Designing a nanobody against a Sphingomonadales DNA-binding protein

The target is a DNA-binding protein from Sphingomonadales: MASTAHVAKSSRRTSPRAPFSASDTLRHKALERLTLAIAKAVESASDDTLADIVGSEDLRHALVIAPRDIAPEAPADLEAIRSARERTAQFREEMAERAGGMFDRAHVAEMLGVSSAAIDKQRQRRQILGVPYGTELRYPAAQFVKGEVLHGLKAVLEAFDDMNPWEQLMMLTTPVDGFGSSPETIFQTLARRPEQKILKQLAGLAASWTA

The starting binder is a nanobody, numbered sequentially rather than by an antibody scheme: QVQLVESGGGLVQAGGSLRLSCAVSGRTFDFASLGWFRQAPGKEREFVATIHQRAGATLYADSVKGRFTISRDTAKNMVFLQMNSLKIEDTALYYCAVLRAFFTKSDLRASRVDYWGQGTQVTVSS

Backbone model:
Amino acid sequence: MASTAHVAKSSRRTSPRAPFSASDTLRHKALERLTLAIAKAVESASDDTLADIVGSEDLRHALVIAPRDIAPEAPADLEAIRSARERTAQFREEMAERAGGMFDRAHVAEMLGVSSAAIDKQRQRRQILGVPYGTELRYPAAQFVKGEVLHGLKAVLEAFDDMNPWEQLMMLTTPVDGFGSSPETIFQTLARRPEQKILKQLAGLAASWTA
Amino acid sequence: QVQLVESGGGLVQAGGSLRLSCAVSGRTFDFASLGWFRQAPGKEREFVATIHQRAGATLYADSVKGRFTISRDTAKNMVFLQMNSLKIEDTALYYCAVLRAFFTKSDLRASRVDYWGQGTQVTVSS
Repeated sequence: MASTAHVAKSSRRTSPRAPFSASDTLRHKALERLTLAIAKAVESASDDTLADIVGSEDLRHALVIAPRDIAPEAPADLEAIRSARERTAQFREEMAERAGGMFDRAHVAEMLGVSSAAIDKQRQRRQILGVPYGTELRYPAAQFVKGEVLHGLKAVLEAFDDMNPWEQLMMLTTPVDGFGSSPETIFQTLARRPEQKILKQLAGLAASWTA
Repeated sequence: QVQLVESGGGLVQAGGSLRLSCAVSGRTFDFASLGWFRQAPGKEREFVATIHQRAGATLYADSVKGRFTISRDTAKNMVFLQMNSLKIEDTALYYCAVLRAFFTKSDLRASRVDYWGQGTQVTVSS
């Protein structure tokens, strides 16, 4: 059962003045999945394991103890967790391939001839897109041509507003009709340095995906 | 059919320079990185340098940074490696390579290469 609608509704209800970032939405999803896994582990744990968990002063220690008593007897639960991790990894690999690769911050700074701090500011000002990858940010390569940021990208990124960065990348790399002789991605349209009218249409399309 | 043909290898004294060339035929690569790997006797192939075709970003192995420069001629579909201040340790068979996507420097591994050239020998003598 797909739960995409619940995530969208949840995000809209709790952000009257945009206090949430896209990373907060991911944080909530991760917490929900971990909570389910922990609840199942605790429910099936031995009394000795439960006592160790209750007596633990360190949350990380408690998280290590809880899985130790769970035999992989319920392949469906373990398979569901493994399957979800594989799908997430596959999604990120696909997006990276669609993006033509990913650069770290230092690499982008060197390519653009600016400091790493300047890259952080450009990202915060929505001049470039950075996606979270573990504890770091990665910068999709498709947004750069000949050592420069694609013209007009800022207008599109601003139109995404608070959309999750990985969703923004998915939308930027999904072919759409109406801008070329055949369906093409927003990155492909921007690479042709379109006129202001087309840029406004691209920004309008991006905004429509947030509504 | 994609083909990569290297040239420019040879014998050079330590401290000298060489320029390698790689002609790419069969298609152009917009979202790929073109680059160079090398294999010294008894060792595995190791990353040397790449240039991302669309973005123009370059990456270098630490052992060659500051001495080697990768460049390209997109009109002729060629990539070049200018090797300066050569050391005996640079002696190796140098391969031109196409990599489609990578995340970081650690992703620049031989296993991520889609196409290899035949290699050109570089020998640095004392």

All structures and effects on binding described here are predicted by a model, and none is measured in a laboratory.

Problem 1. The starting design is the current lead. What does F31R, in the binder's CDR1, do to predicted binding?

Solution. The calculation finds little difference, and the lead stays. Binder Phe31 rests against target Gly100 and Ala142, while arginine reaches only Gly100. Binder Phe103 also loses touch with target Glu93. Neither lost contact appears essential.

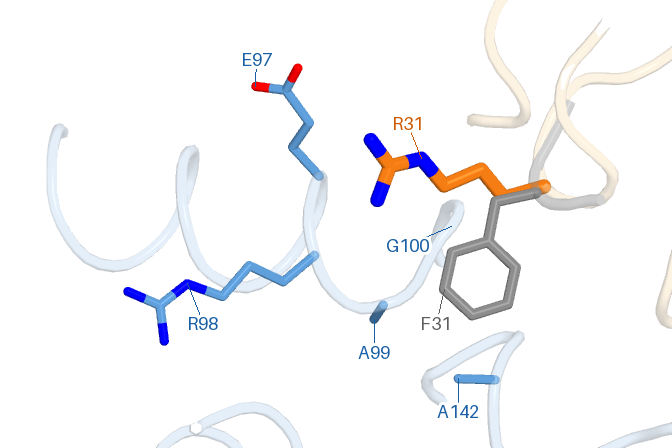
F31R near target Gly100 and Ala142, with the old side chain gray, the new one orange and target residues blue. The close-ups each come from a single predicted structure, whose polar contacts are dashed; the discussion ignores those that don't recur across predictions.

Problem 2. How does T104P, in CDR3, compare with the current lead?

Solution. It is a large predicted loss. Binder Thr104 lies against target Arg138, but the proline mutant cannot be placed reliably on the target. Proline restricts the backbone and removes its amide hydrogen, which may distort the loop.

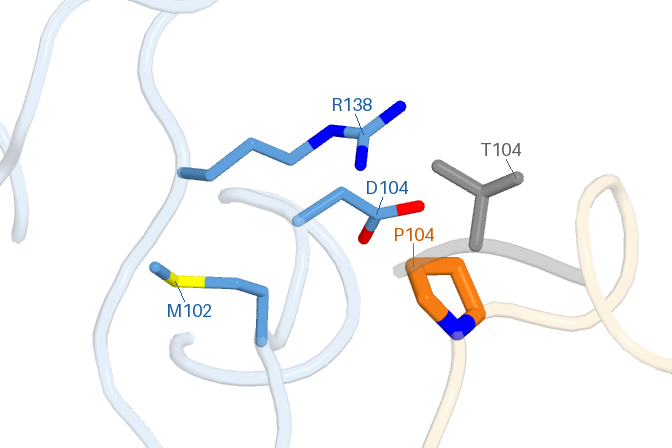
T104P beside target Met102, Asp104 and Arg138.

Problem 3. F102Y adds a hydroxyl to a ring in CDR3. What follows?

Solution. The mutant is favored by the calculation and becomes the current lead. Like the phenylalanine, binder Tyr102 makes a main-chain hydrogen bond with target Met102 and touches target Phe103. It gives up contact with target His107, while binder Phe103 picks up target Arg92. The hydroxyl has no evident partner, so the contacts do not clearly explain the gain.

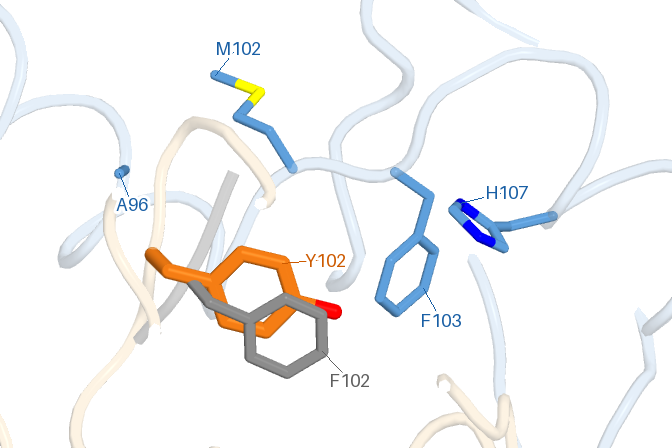
F102Y with target Met102, Phe103 and His107.

Problem 4. What happens when R54L removes a positive charge from CDR2?

Solution. The substitution is computed to be unfavorable, and binder Arg54 stays. Both residues touch target Val145 and bond backbone to backbone with target Lys146. Binder Phe103 loses target Arg92, but the local contacts leave the preference for arginine unexplained.

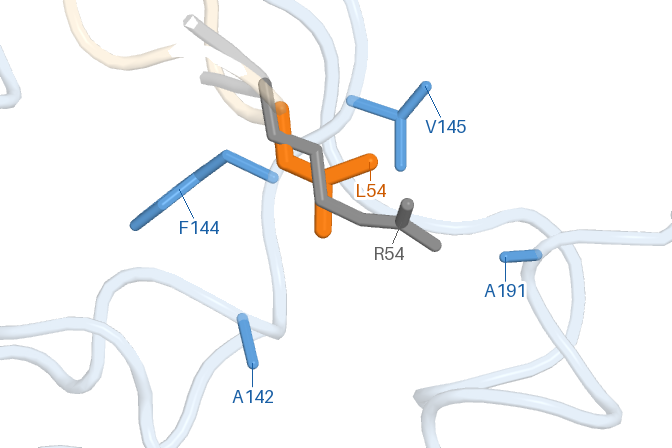
R54L near target Ala142, Phe144 and Val145.

Problem 5. A55L enlarges a hydrophobic side chain in CDR2. How does the mutant fare?

Solution. The calculation strongly disfavors it. Binder Ala55 nestles against target Phe103 and Phe144, with a main-chain hydrogen bond to target Gly147. With leucine, no dependable binding arrangement emerges. Such a close approach of the backbones probably leaves room for little more than a methyl group.

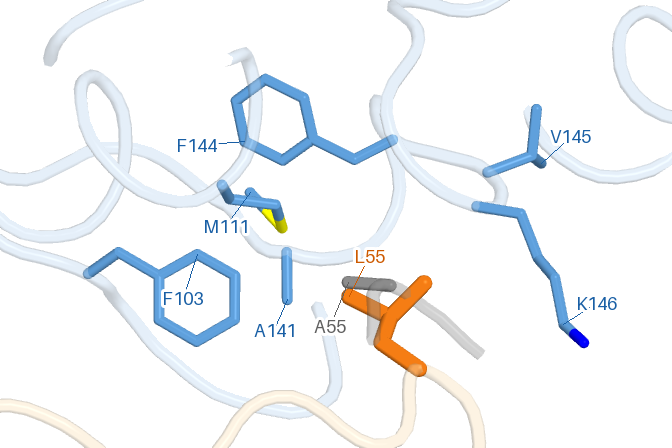
A55L among target Phe103, Met111, Ala141 and Phe144.

Problem 6. What is the effect of F103I, which replaces a CDR3 ring with a branched aliphatic side chain?

Solution. The result is a predicted gain, and this mutant takes over as the current lead. Binder Phe103 touches target Arg92, Ala96, Met102, Tyr133, Arg138 and Trp166. Isoleucine gives up Arg92 and Trp166, keeps the rest, and adds a hydrogen bond from its backbone to Arg138. Binder Tyr102 meanwhile loses target Phe103. The smaller side chain may let the loop settle into a better fit, even though it touches less of the target.

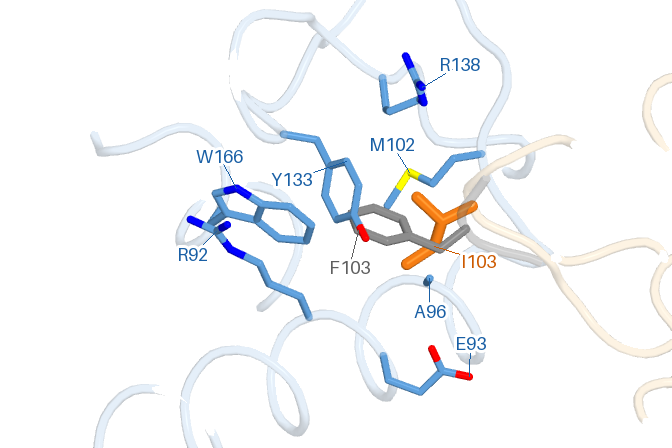
F103I with target Ala96, Met102, Tyr133, Arg138 and Trp166.

Problem 7. How does the binder respond to A32T in CDR1 together with I103F in CDR3?

Solution. The pair is disfavored by the calculation and is dropped. Binder Ala32 touches target Gly100, whereas threonine finds no lasting partner. The restored binder Phe103 keeps target Ala96, Met102 and Tyr133 but loses Arg138, hydrogen bond included. The salt bridge from binder Arg112 to target Glu93 also goes. This agrees with the earlier preference for isoleucine, although A32T may contribute.

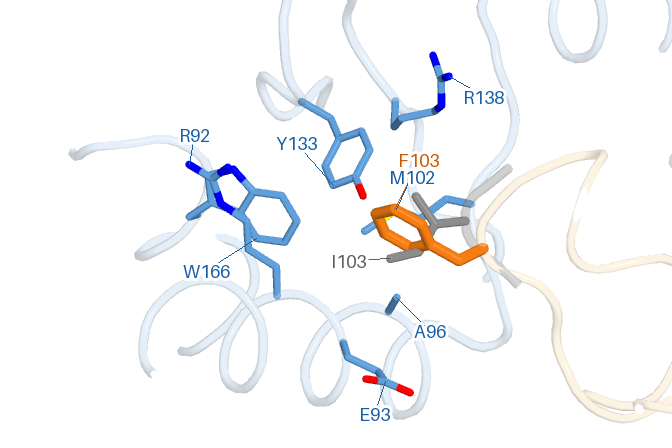
I103F with target Ala96, Met102, Tyr133 and Arg138.

Problem 8. H52D places an acidic residue in CDR2. What does the model predict?

Solution. A large loss is predicted. Binder His52 hydrogen-bonds to the backbone of target Gly100 and lies against target Phe103 and Ala141, while the mutant yields no trustworthy complex. Aspartate is shorter and cannot normally donate a side-chain hydrogen bond, and its charge is probably costly to bury beside these nonpolar residues.

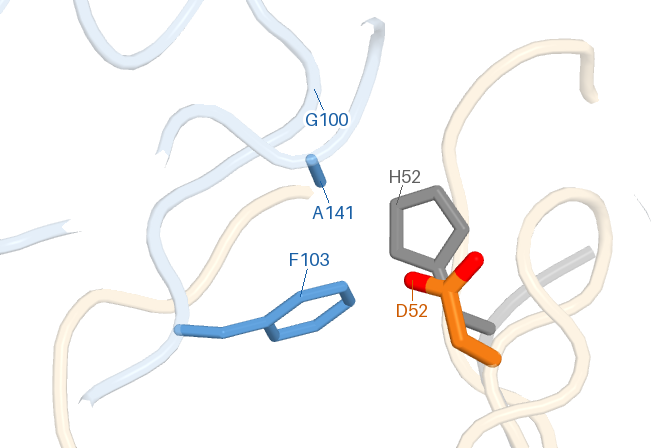
H52D beside target Gly100, Phe103 and Ala141.

Problem 9. What comes of Y102L in CDR3?

Solution. It is computed to be unfavorable, so binder Tyr102 remains. Leucine preserves the main-chain bond with target Met102, but binder Ala101 parts from target Gly100, and binder Arg112 loses its salt bridge with target Glu93. The aromatic ring may help indirectly, by supporting the shape of the loop.

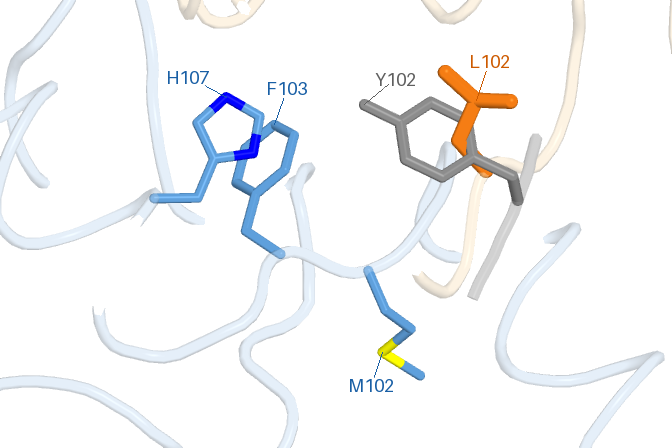
Y102L near target Met102, Phe103 and His107.

Problem 10. Y102I and D114N both lie in CDR3. What is their combined effect?

Solution. Together they bring a large predicted loss. Binder Ile102 keeps the main-chain bond with target Met102, and binder position 114 has no persistent target contact before or after. Elsewhere, binder Ala55 loses a main-chain bond with target Lys146, and binder Ala101 loses target Gly100. Removing the ring or the charge could reshape the loop, but this mutant cannot separate the two.

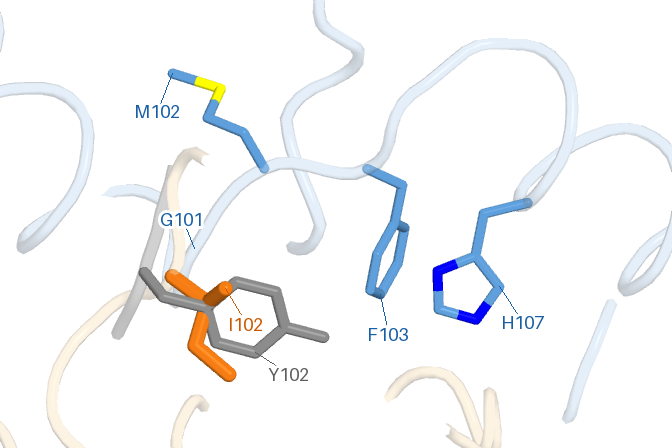
Y102I near target Gly101, Met102, Phe103 and His107.

Problem 11. How does A57I, which adds hydrophobic surface to CDR2, compare with the current lead?

Solution. It is heavily disfavored by the calculation. Isoleucine meets the same target residues as alanine: Phe103, His107 and Met111. However, the backbone hydrogen bonds from binder Ala55 to target Lys146 and from binder Thr58 to target His107 disappear. The extra bulk probably props CDR2 away from the surface.

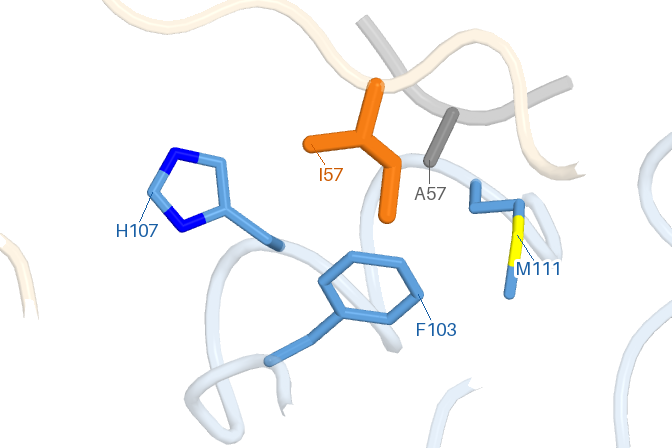
A57I with target Phe103, His107 and Met111.

Problem 12. What does R100Y, in CDR3, do to the design?

Solution. The substitution is computed to be highly unfavorable. Binder Arg100 only grazes target Glu97, yet with tyrosine the model finds no convincing placement for the nanobody. So slight a contact does not explain the loss. Arginine may matter through its charge or by organizing CDR3.

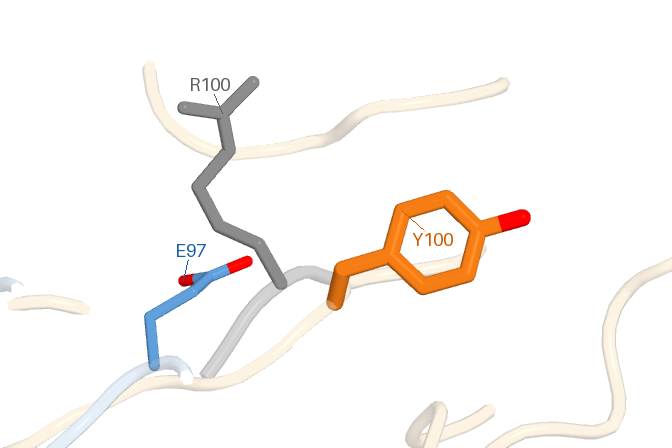
R100Y near target Glu97, with the mutant overlaid on the earlier design's pose.

Problem 13. What results from combining F31L in CDR1 with T104N in CDR3?

Solution. The calculation favors the pair, making this mutant the current lead. Binder Phe31 has no stable target contact in the preceding lead, whereas leucine sits against target Gly100 and Ala142. Binder Thr104 only brushes target Tyr133 and Arg138, whereas asparagine hydrogen-bonds to Arg138, and the backbone bond from binder Ile103 to that arginine is lost. Leucine plausibly suits the patch of small residues, and an amide oxygen is a natural partner for arginine, but neither substitution can be credited alone.

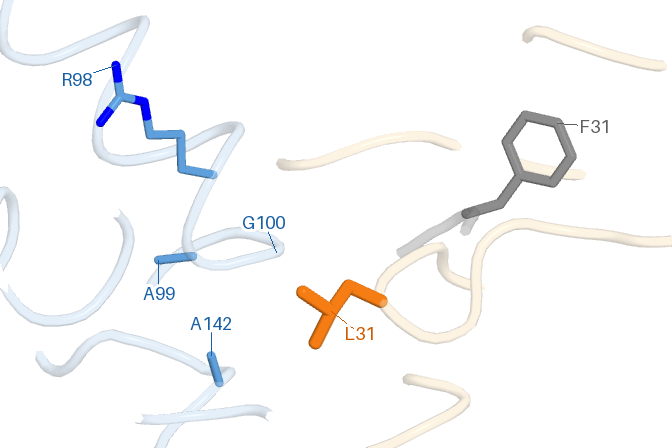
F31L near target Ala99, Gly100 and Ala142, with the old binder overlaid on the new pose.

Problem 14. How does the CDR3 substitution R112H fare?

Solution. It is computed to be about neutral and is not carried forward. In the current lead, binder Arg112 makes only marginal contact with target Glu93, and histidine makes no lasting target contact. Binder Ile103 regains its backbone bond to target Arg138. The link to Glu93 seems dispensable in this design.

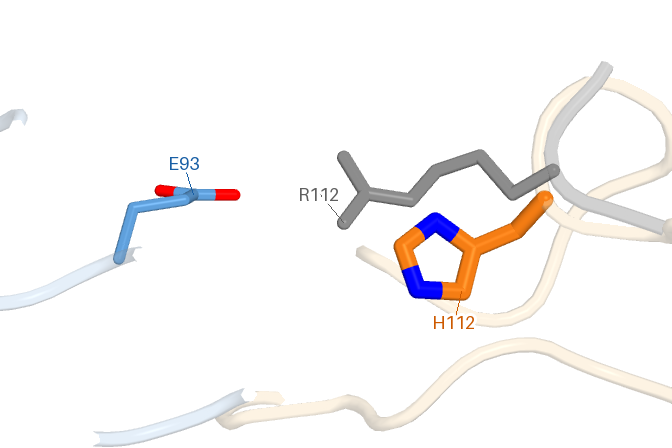
R112H and target Glu93.

Problem 15. A101T and I103Y each introduce a hydroxyl into CDR3. What do they do together?

Solution. The predicted loss is large. Binder Ala101 touches target Glu97 and Gly100, while threonine drops Glu97 and hydrogen-bonds to the backbone of target Gly100 and Gly101. Binder Tyr103 keeps none of isoleucine's contacts with target Ala96, Tyr133 and Arg138.

Binder Tyr102 gains contact with target Met102 and Phe103 and a hydrogen bond to target His107, but forfeits its main-chain bond with Met102. Binder Asn104 loses target Arg138, and binder Ala57 loses target His107. The loop appears to shift into a poorer fit despite its new bonds, and either substitution could be responsible.

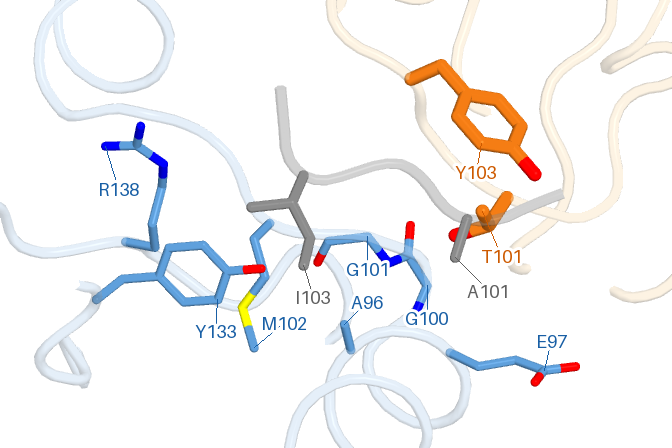
A101T and I103Y with target Ala96, Gly100, Gly101, Tyr133 and Arg138.

Problem 16. What is the effect of A57S in CDR2?

Solution. Predicted binding is essentially unchanged, and the lead keeps alanine. Serine retains target His107 and Met111, loses target Phe103, and hydrogen-bonds to His107, while binder Thr58 loses its backbone bond to that histidine. The exchange seems to balance out. Taken with A57I, this suggests that size matters more than polarity here.

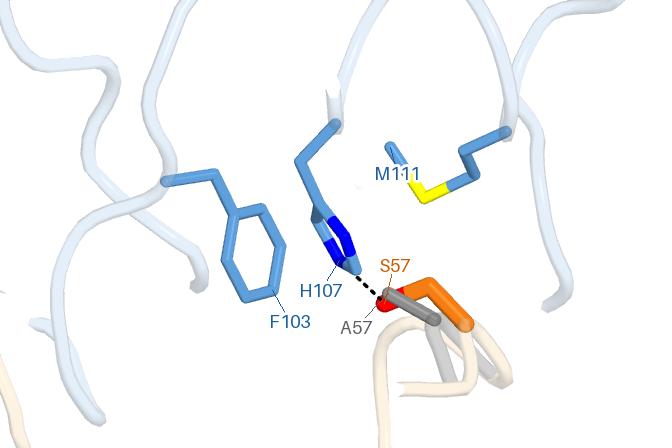
A57S with target Phe103, His107 and Met111.

The best design overall carries F31L, F102Y, F103I and T104N, and the calculation strongly favors it over the start. Its sequence is: QVQLVESGGGLVQAGGSLRLSCAVSGRTFDLASLGWFRQAPGKEREFVATIHQRAGATLYADSVKGRFTISRDTAKNMVFLQMNSLKIEDTALYYCAVLRAYINKSDLRASRVDYWGQGTQVTVSS

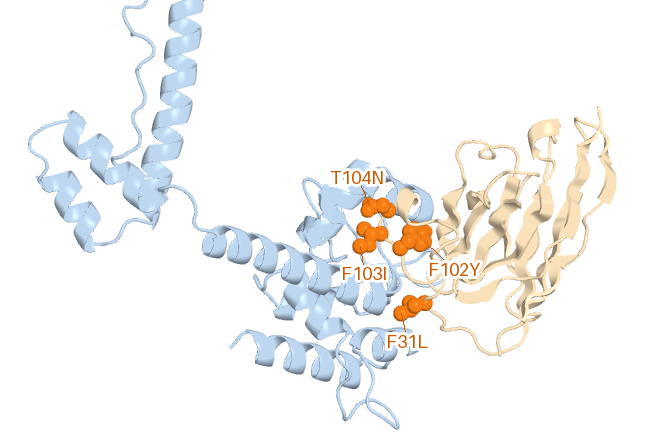
The whole final complex, with the target pale blue, the binder pale orange and the side chains that differ from the start as orange spheres.

The predictions favor a binder that holds this target through CDR2 and CDR3, with close hydrogen bonding between the backbones. In CDR2 they favor histidine at position 52, facing target Gly100, Phe103 and Ala141, and arginine over leucine at 54. Binder positions 55 and 57 do best small, with alanine at 55 and alanine or serine at 57, probably so that the loop can reach target His107, Lys146 and Gly147.

In CDR3 the preferred binder residues are Arg100, an aromatic Tyr102 whose backbone pairs with target Met102, and an aliphatic Ile103 against target Ala96, Tyr133 and Arg138. A polar Asn104 facing target Arg138 is favored jointly with the CDR1 residue Leu31 beside target Gly100 and Ala142. The predictions argue against bulk at binder positions 55 and 57, aspartate at 52, tyrosine at 100, an aromatic ring at 103 and proline at 104, and against new contacts that come at the expense of pairing between the backbones.